# Side-chain choices in a minibinder for a LuxR-family regulator

The binder covered a largely helical surface of a LuxR-family transcriptional regulator from Cellulomonas fimi. This surface combined a hydrophobic loop, a stretch of small polar side chains and two clusters of positive charge.

Target sequence: MSMLETRETAGTVTEALTRRERVVLGELAEDVTLEEIATRLFVTRNTVKSQVRSVYRKIGVSTRAEAVAWAVAHGIR

Starting minibinder, 82 residues: SALEERARGLTLEEAEQIYDDLRETLAAAEEELAEVKNDPEAREEWERYGFNTDVEEIEEEIRAIRGDIRFMYRTIQKKRAQ

Modelled complex:
Amino acid sequence: MSMLETRETAGTVTEALTRRERVVLGELAEDVTLEEIATRLFVTRNTVKSQVRSVYRKIGVSTRAEAVAWAVAHGIR
Amino acid sequence: SALEERARGLTLEEAEQIYDDLRETLAAAEEELAEVKNDPEAREEWERYGFNTDVEEIEEEIRAIRGDIRFMYRTIQKKRAQ
Repeated sequence: MSMLETRETAGTVTEALTRRERVVLGELAEDVTLEEIATRLFVTRNTVKSQVRSVYRKIGVSTRAEAVAWAVAHGIR
Repeated sequence: SALEERARGLTLEEAEQIYDDLRETLAAAEEELAEVKNDPEAREEWERYGFNTDVEEIEEEIRAIRGDIRFMYRTIQKKRAQ
């Protein structure tokens, strides 16, 4: 993925998130631990950590607070 | 395990979807690991943006993803046998 493509639009980035990544991002917006998210999604905690890293890279954030703000701004619950 | 108990409640279609999601997760994690290990410029850029570049931690995550894939594959096989 080129650096130019990652800068184009937030809407394009939203469409690029996989189904699972949108689900994970929505869970991050709730007050739950990564272990609780893992249980809900039928995976281990370390798998969720990897999925969270992928989401953060795609939407251009590095903290949960930033990810939650991004999700709210883009209508992801 | 608690995961095994909950997985018994999944439909075949749900288990297949989770399996496919995990394969995508693995591919992304493998690509991330390769970049961190083999591309010093990419690693430096990631650290500047605050992404975790701990190779051992990423390797632990990949092992977990592979384990989840095997678990879900076995879950799918059990459901197909019924």

All structures and outcomes described here were computed from predicted models of the interface, and none was measured. Each mutant was made from the best design so far and compared with it.

## 1. I58E

I58E, in binder helix 4, was predicted to weaken binding severely. The isoleucine had only grazed target R53, yet the mutant could not be placed reliably on the target. So slight a contact did not explain the loss; a charge here may have disturbed the binder's own packing.

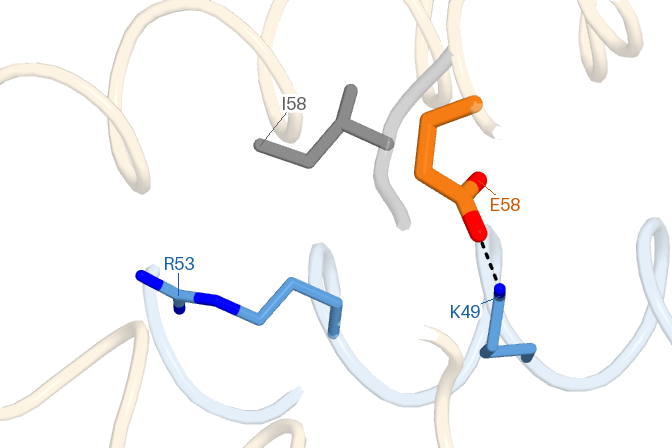
Close-up of I58E, with the old side chain in gray, the new one in orange, and target K49 and R53 in blue. Throughout, dashed lines are the polar contacts of just the one model drawn; the discussion ignores those that don't recur across predictions.

## 2. Q17W

In helix 2, Q17W was predicted to be very harmful. Glutamine had rested against target R19, whereas tryptophan left no dependable model of the complex. The large, rigid ring may have been too bulky for this spot.

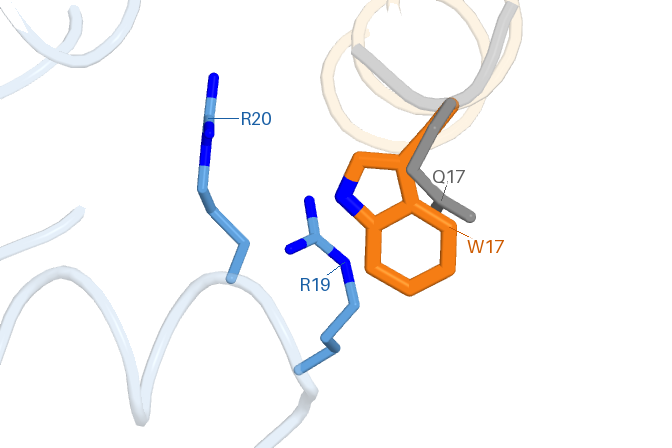
Q17W laid onto the earlier design's pose, beside target R19 and R20.

## 3. I65N

Predicted binding fell sharply with I65N in helix 4. Isoleucine had packed against target T47, and with asparagine the binder's position became uncertain. A polar amide was probably a poor replacement for a hydrocarbon surface next to the threonine.

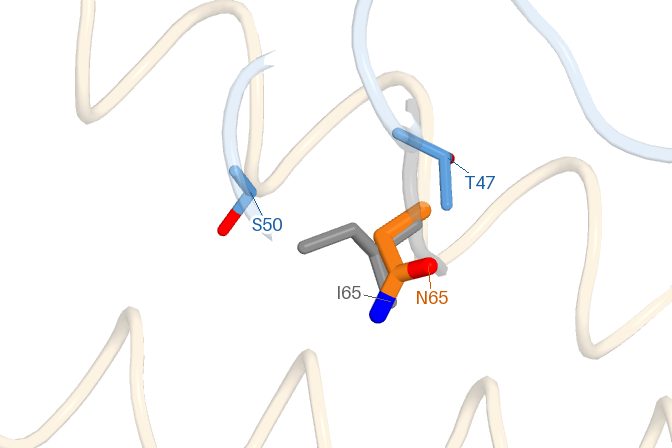
I65N superimposed on the earlier design's pose, with target T47 and S50.

## 4. T25N

The helix 2 substitution T25N was predicted to weaken binding greatly. Threonine had both packed against target Q51 and hydrogen-bonded to it, while the mutant gave no trustworthy bound arrangement. Asparagine can also form hydrogen bonds, which suggested that threonine's shape and the placement of its hydroxyl mattered.

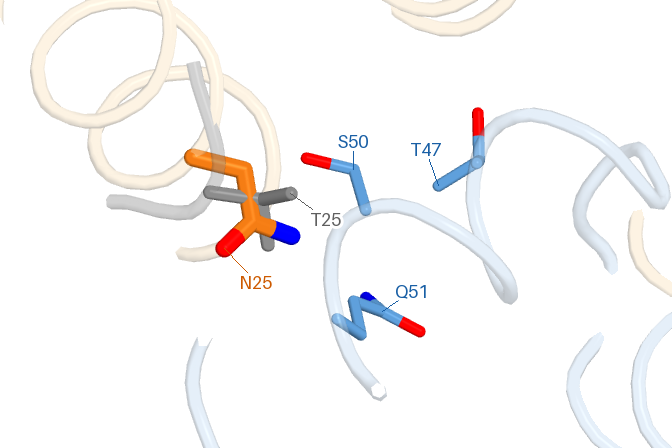
T25N laid onto the earlier design's pose, near target T47, S50 and Q51.

## 5. L22F

L22F, also in helix 2, was predicted to do serious harm. Leucine had sat against V43 in the target's hydrophobic loop, but no convincing complex emerged with phenylalanine. Both side chains are hydrophobic, so the likely problem was fitting a broad, flat ring into the leucine's space.

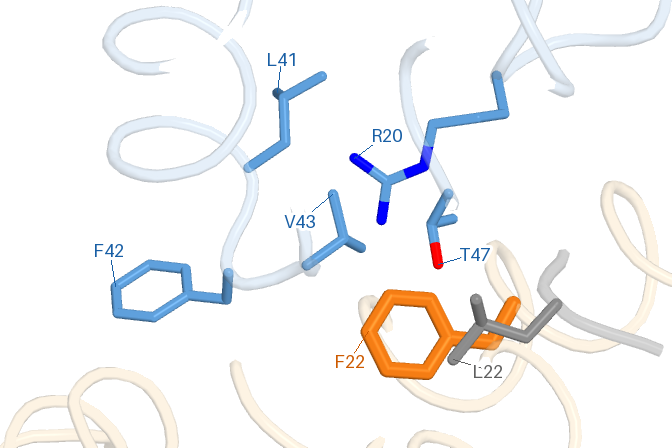
L22F among target R20, L41, F42, V43 and T47.

## 6. A64Y

A64Y in helix 4 was predicted to weaken binding. Alanine had touched target N46; tyrosine kept that contact and reached target T44, while binder E24 came against target T18. These added contacts did not account for the decline, although the ring may have crowded the site. The starting sequence remained the best design so far.

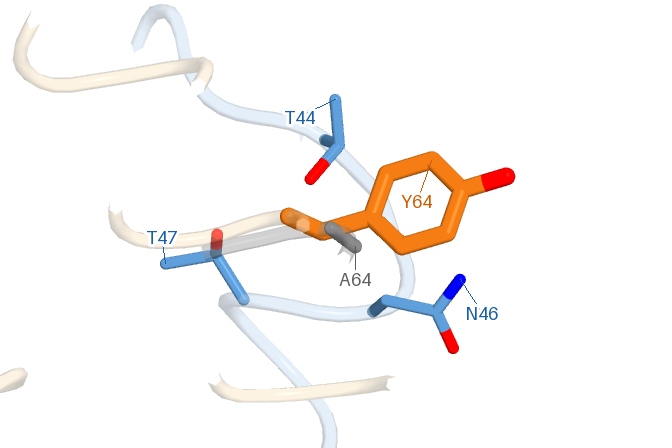
A64Y beside target T44, N46 and T47.

## 7. F51I

F51I, in the loop between helices 3 and 4, was predicted to strengthen binding. Phenylalanine had lain against target Y56 and R57, whereas isoleucine lay against R53 and R57. Arginine has a hydrocarbon stem beneath its charged tip, and the compact, branched side chain may have nested better against those stems. The substitution was carried forward.

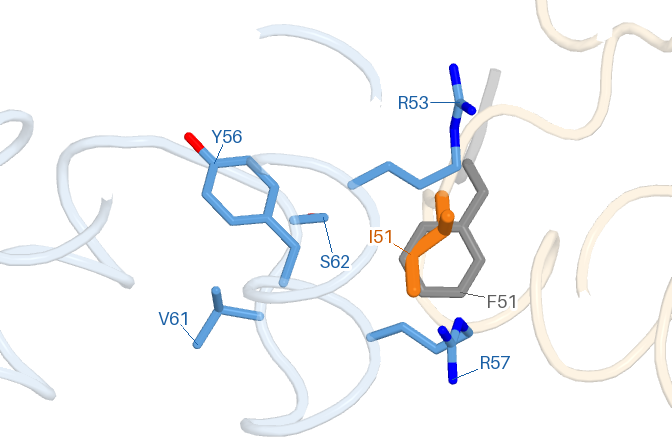
F51I with target R53, Y56, R57, V61 and S62.

## 8. D68T

A large loss of binding was predicted for D68T in helix 4. Aspartate had packed against target V43 and T44 and formed hydrogen bonds with the T44 backbone and the T44 and T47 side chains. With threonine, the binder had no well-defined placement. A lone hydroxyl on a shorter side chain probably could not reproduce the carboxylate's network, and D68 was retained.

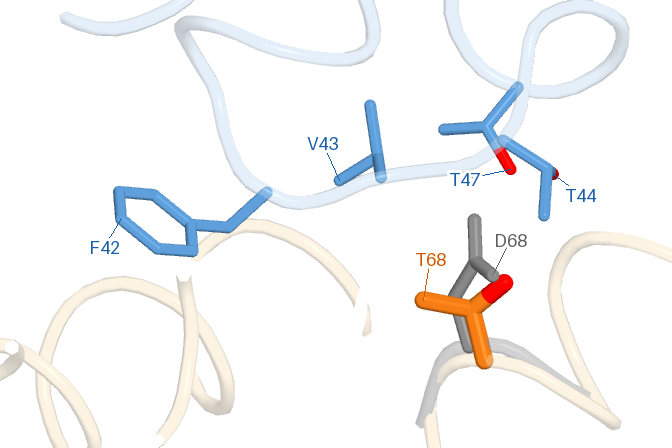
D68T overlaid on the earlier design's pose, with target F42, V43, T44 and T47.

## 9. E24L

E24L in helix 2 was predicted to be harmless, with no clear benefit. Glutamate had only brushed target T18, and leucine made no lasting contact with the target. The position appeared too peripheral for the change in chemistry to matter, so E24 stayed.

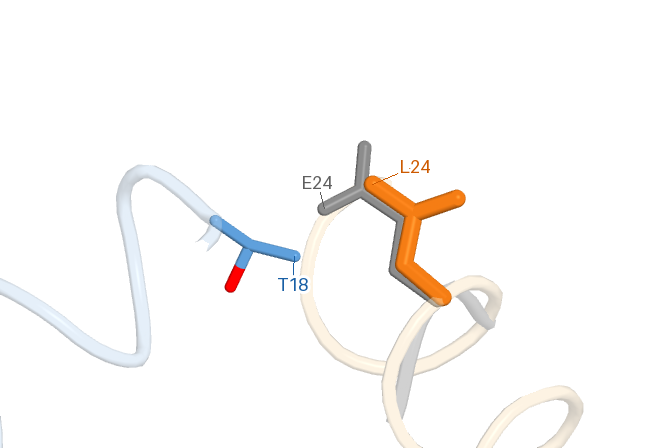
E24L near target T18.

## 10. Y49R

In helix 3, Y49R was predicted to be helpful. The tyrosine's backbone had hydrogen-bonded to target S62. Arginine preserved that bond and added hydrogen bonds to the backbone of target Y56 and R57. Its long side chain can donate to backbone carbonyls, which may have helped despite the positive charge nearby, though removing tyrosine could also have contributed. This mutant became the best design so far.

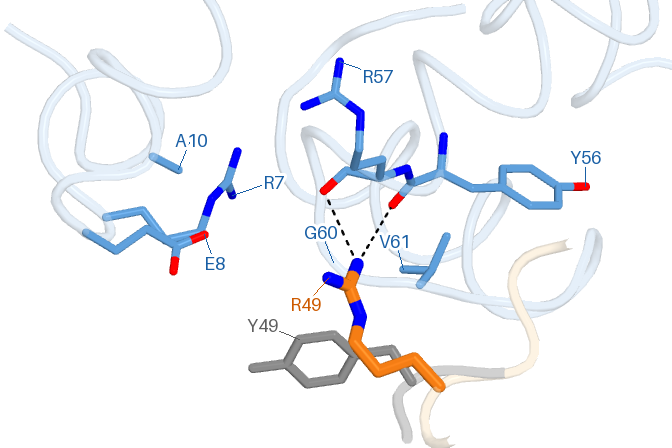
Y49R with nearby target residues, including Y56, R57, G60 and V61.

## 11. E32F

Binding was predicted to strengthen with E32F in helix 2. Glutamate had formed salt bridges with target R53 and R57 and packed against S54 and R57. Phenylalanine instead packed against both arginines, perhaps benefiting from the attraction between an aromatic face and a cation.

Elsewhere, the backbone of binder N52 gained a hydrogen bond to target R53, while binder R49 lost its backbone bond to target S62 and binder I58 lost its packing against R53. E32F was kept alongside F51I and Y49R.

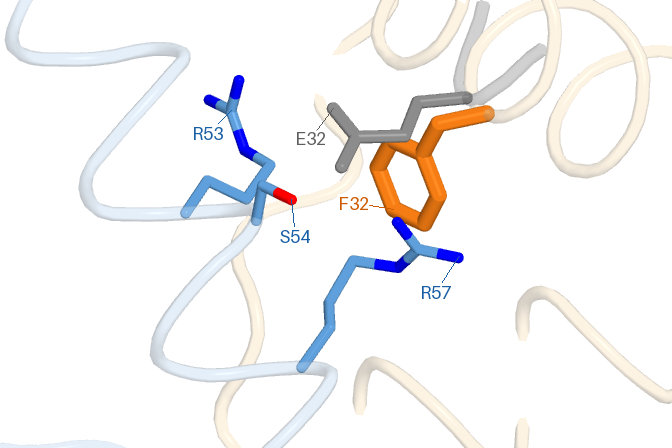
E32F beside target R53, S54 and R57.

## 12. Q17D

Q17D in helix 2 left predicted binding about the same. Glutamine had leaned on target R19, which the shorter aspartate scarcely reached. Close packing there seemed dispensable, unless the negative charge compensated for its loss. The substitution was not adopted.

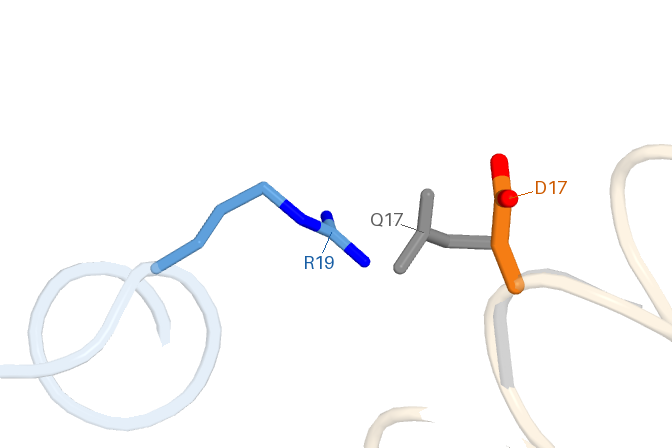
Q17D next to target R19.

## 13. R49N

R49N in helix 3 was predicted to be neutral. By this stage the arginine only skimmed target S62, as did asparagine. The hydrogen bonds seen when arginine was introduced had not persisted, so the earlier gain may have owed something to losing tyrosine. R49 stayed in place.

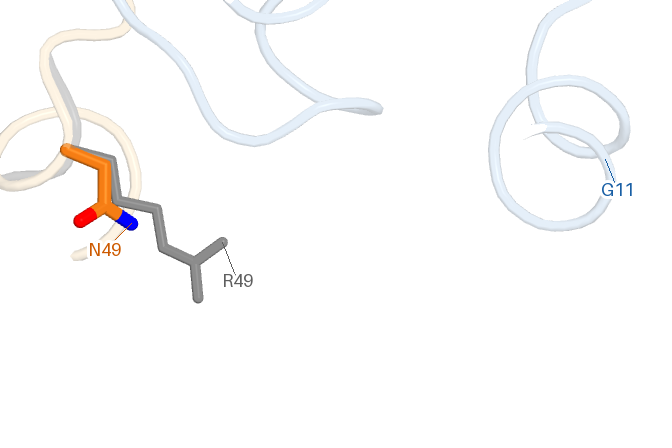
R49N shown with target G11.

## 14. E35D

Little change in binding was predicted for E35D in helix 2. Glutamate had formed a salt bridge with target R57 in the starting design, but hardly met it in the best design so far. Aspartate made no consistent target contact, and apparently there was little left to lose. E35 was retained.

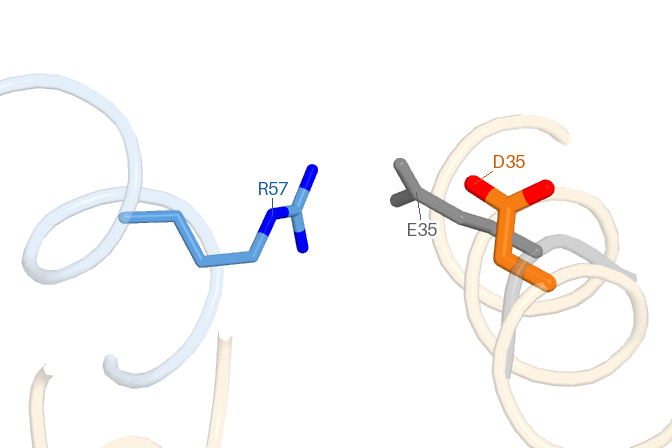
E35D near target R57.

## 15. E61Q

The helix 4 substitution E61Q was predicted to be harmless but no real help. Glutamine maintained the packing against target N46 and S50 and replaced the salt bridge to R53 with a hydrogen bond. Packing against target K49 disappeared, as did the bond from binder N52 to R53. A polar side chain of similar length seemed sufficient without the charge, but the substitution was not carried forward.

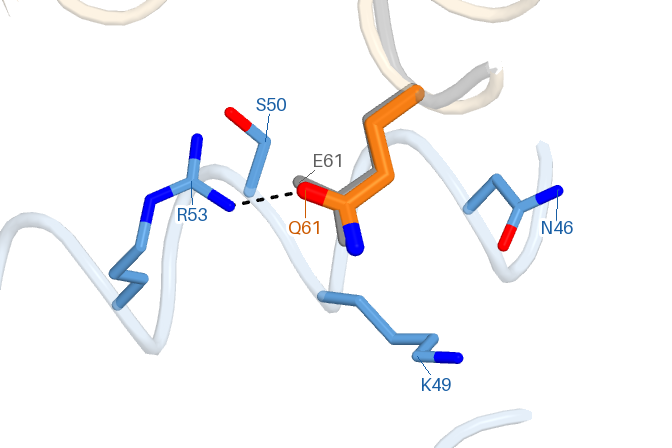
E61Q among target N46, K49, S50 and R53.

## 16. Q17E

Q17E in helix 2 was predicted neither to strengthen nor to weaken binding appreciably. Glutamate packed against target R19 as glutamine had, and added a salt bridge to it. The cost of drawing the charges away from water may have offset their attraction. Q17 was kept.

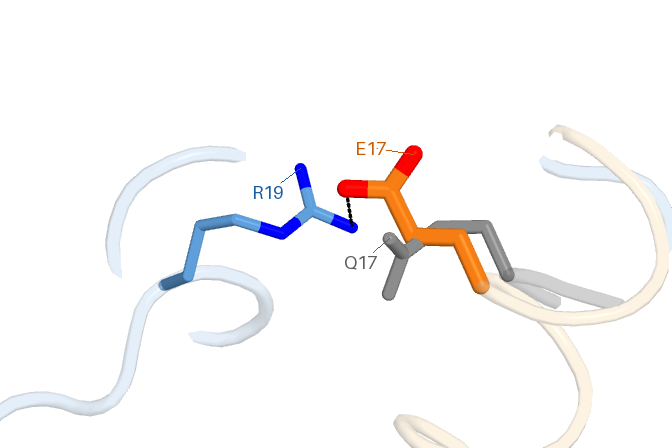
Q17E beside target R19.

## The overall best design

The best design combined E32F, Y49R and F51I. It had a confidently modelled interface and was predicted to bind far better than the start.

Final sequence: SALEERARGLTLEEAEQIYDDLRETLAAAEEFLAEVKNDPEAREEWERRGINTDVEEIEEEIRAIRGDIRFMYRTIQKKRAQ

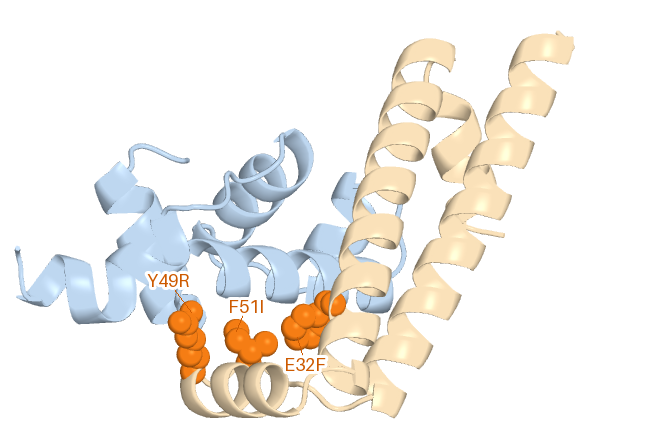
The whole final complex, with the target in pale blue, the binder in pale orange, and the side chains from E32F, Y49R and F51I as orange spheres.

## What the predictions favored

Around the target's hydrophobic loop and the adjoining helix, the predictions favored closely fitted side chains on the binder: aliphatic L22 and I65 against target V43 and T47, a small A64 beside N46, the T25 hydroxyl at Q51, and the D68 carboxylate at T44 and T47. Each was tested against only one alternative. Binder L3, R6, L10 and I18 covered target F42, and binder D21 paired with target R19 and R20, but none of these was varied.

At target R53 and R57, the predictions favored nonpolar packing, with an aromatic ring at binder position 32 and a branched aliphatic side chain at 51, alongside the unchanged W46. Binder position 49 accepted arginine or asparagine, 61 accepted glutamate or glutamine, and 17 accepted glutamine or either acid. Positions 24 and 35 appeared to matter little.

The substitutions to avoid, on these predictions, were large rings at binder positions 17, 22 and 64, charged or polar replacements for I58 and I65, and altered hydrogen-bonding groups at 25 and 68. Despite the target's positive charge, the models favored a good fit over simply adding salt bridges.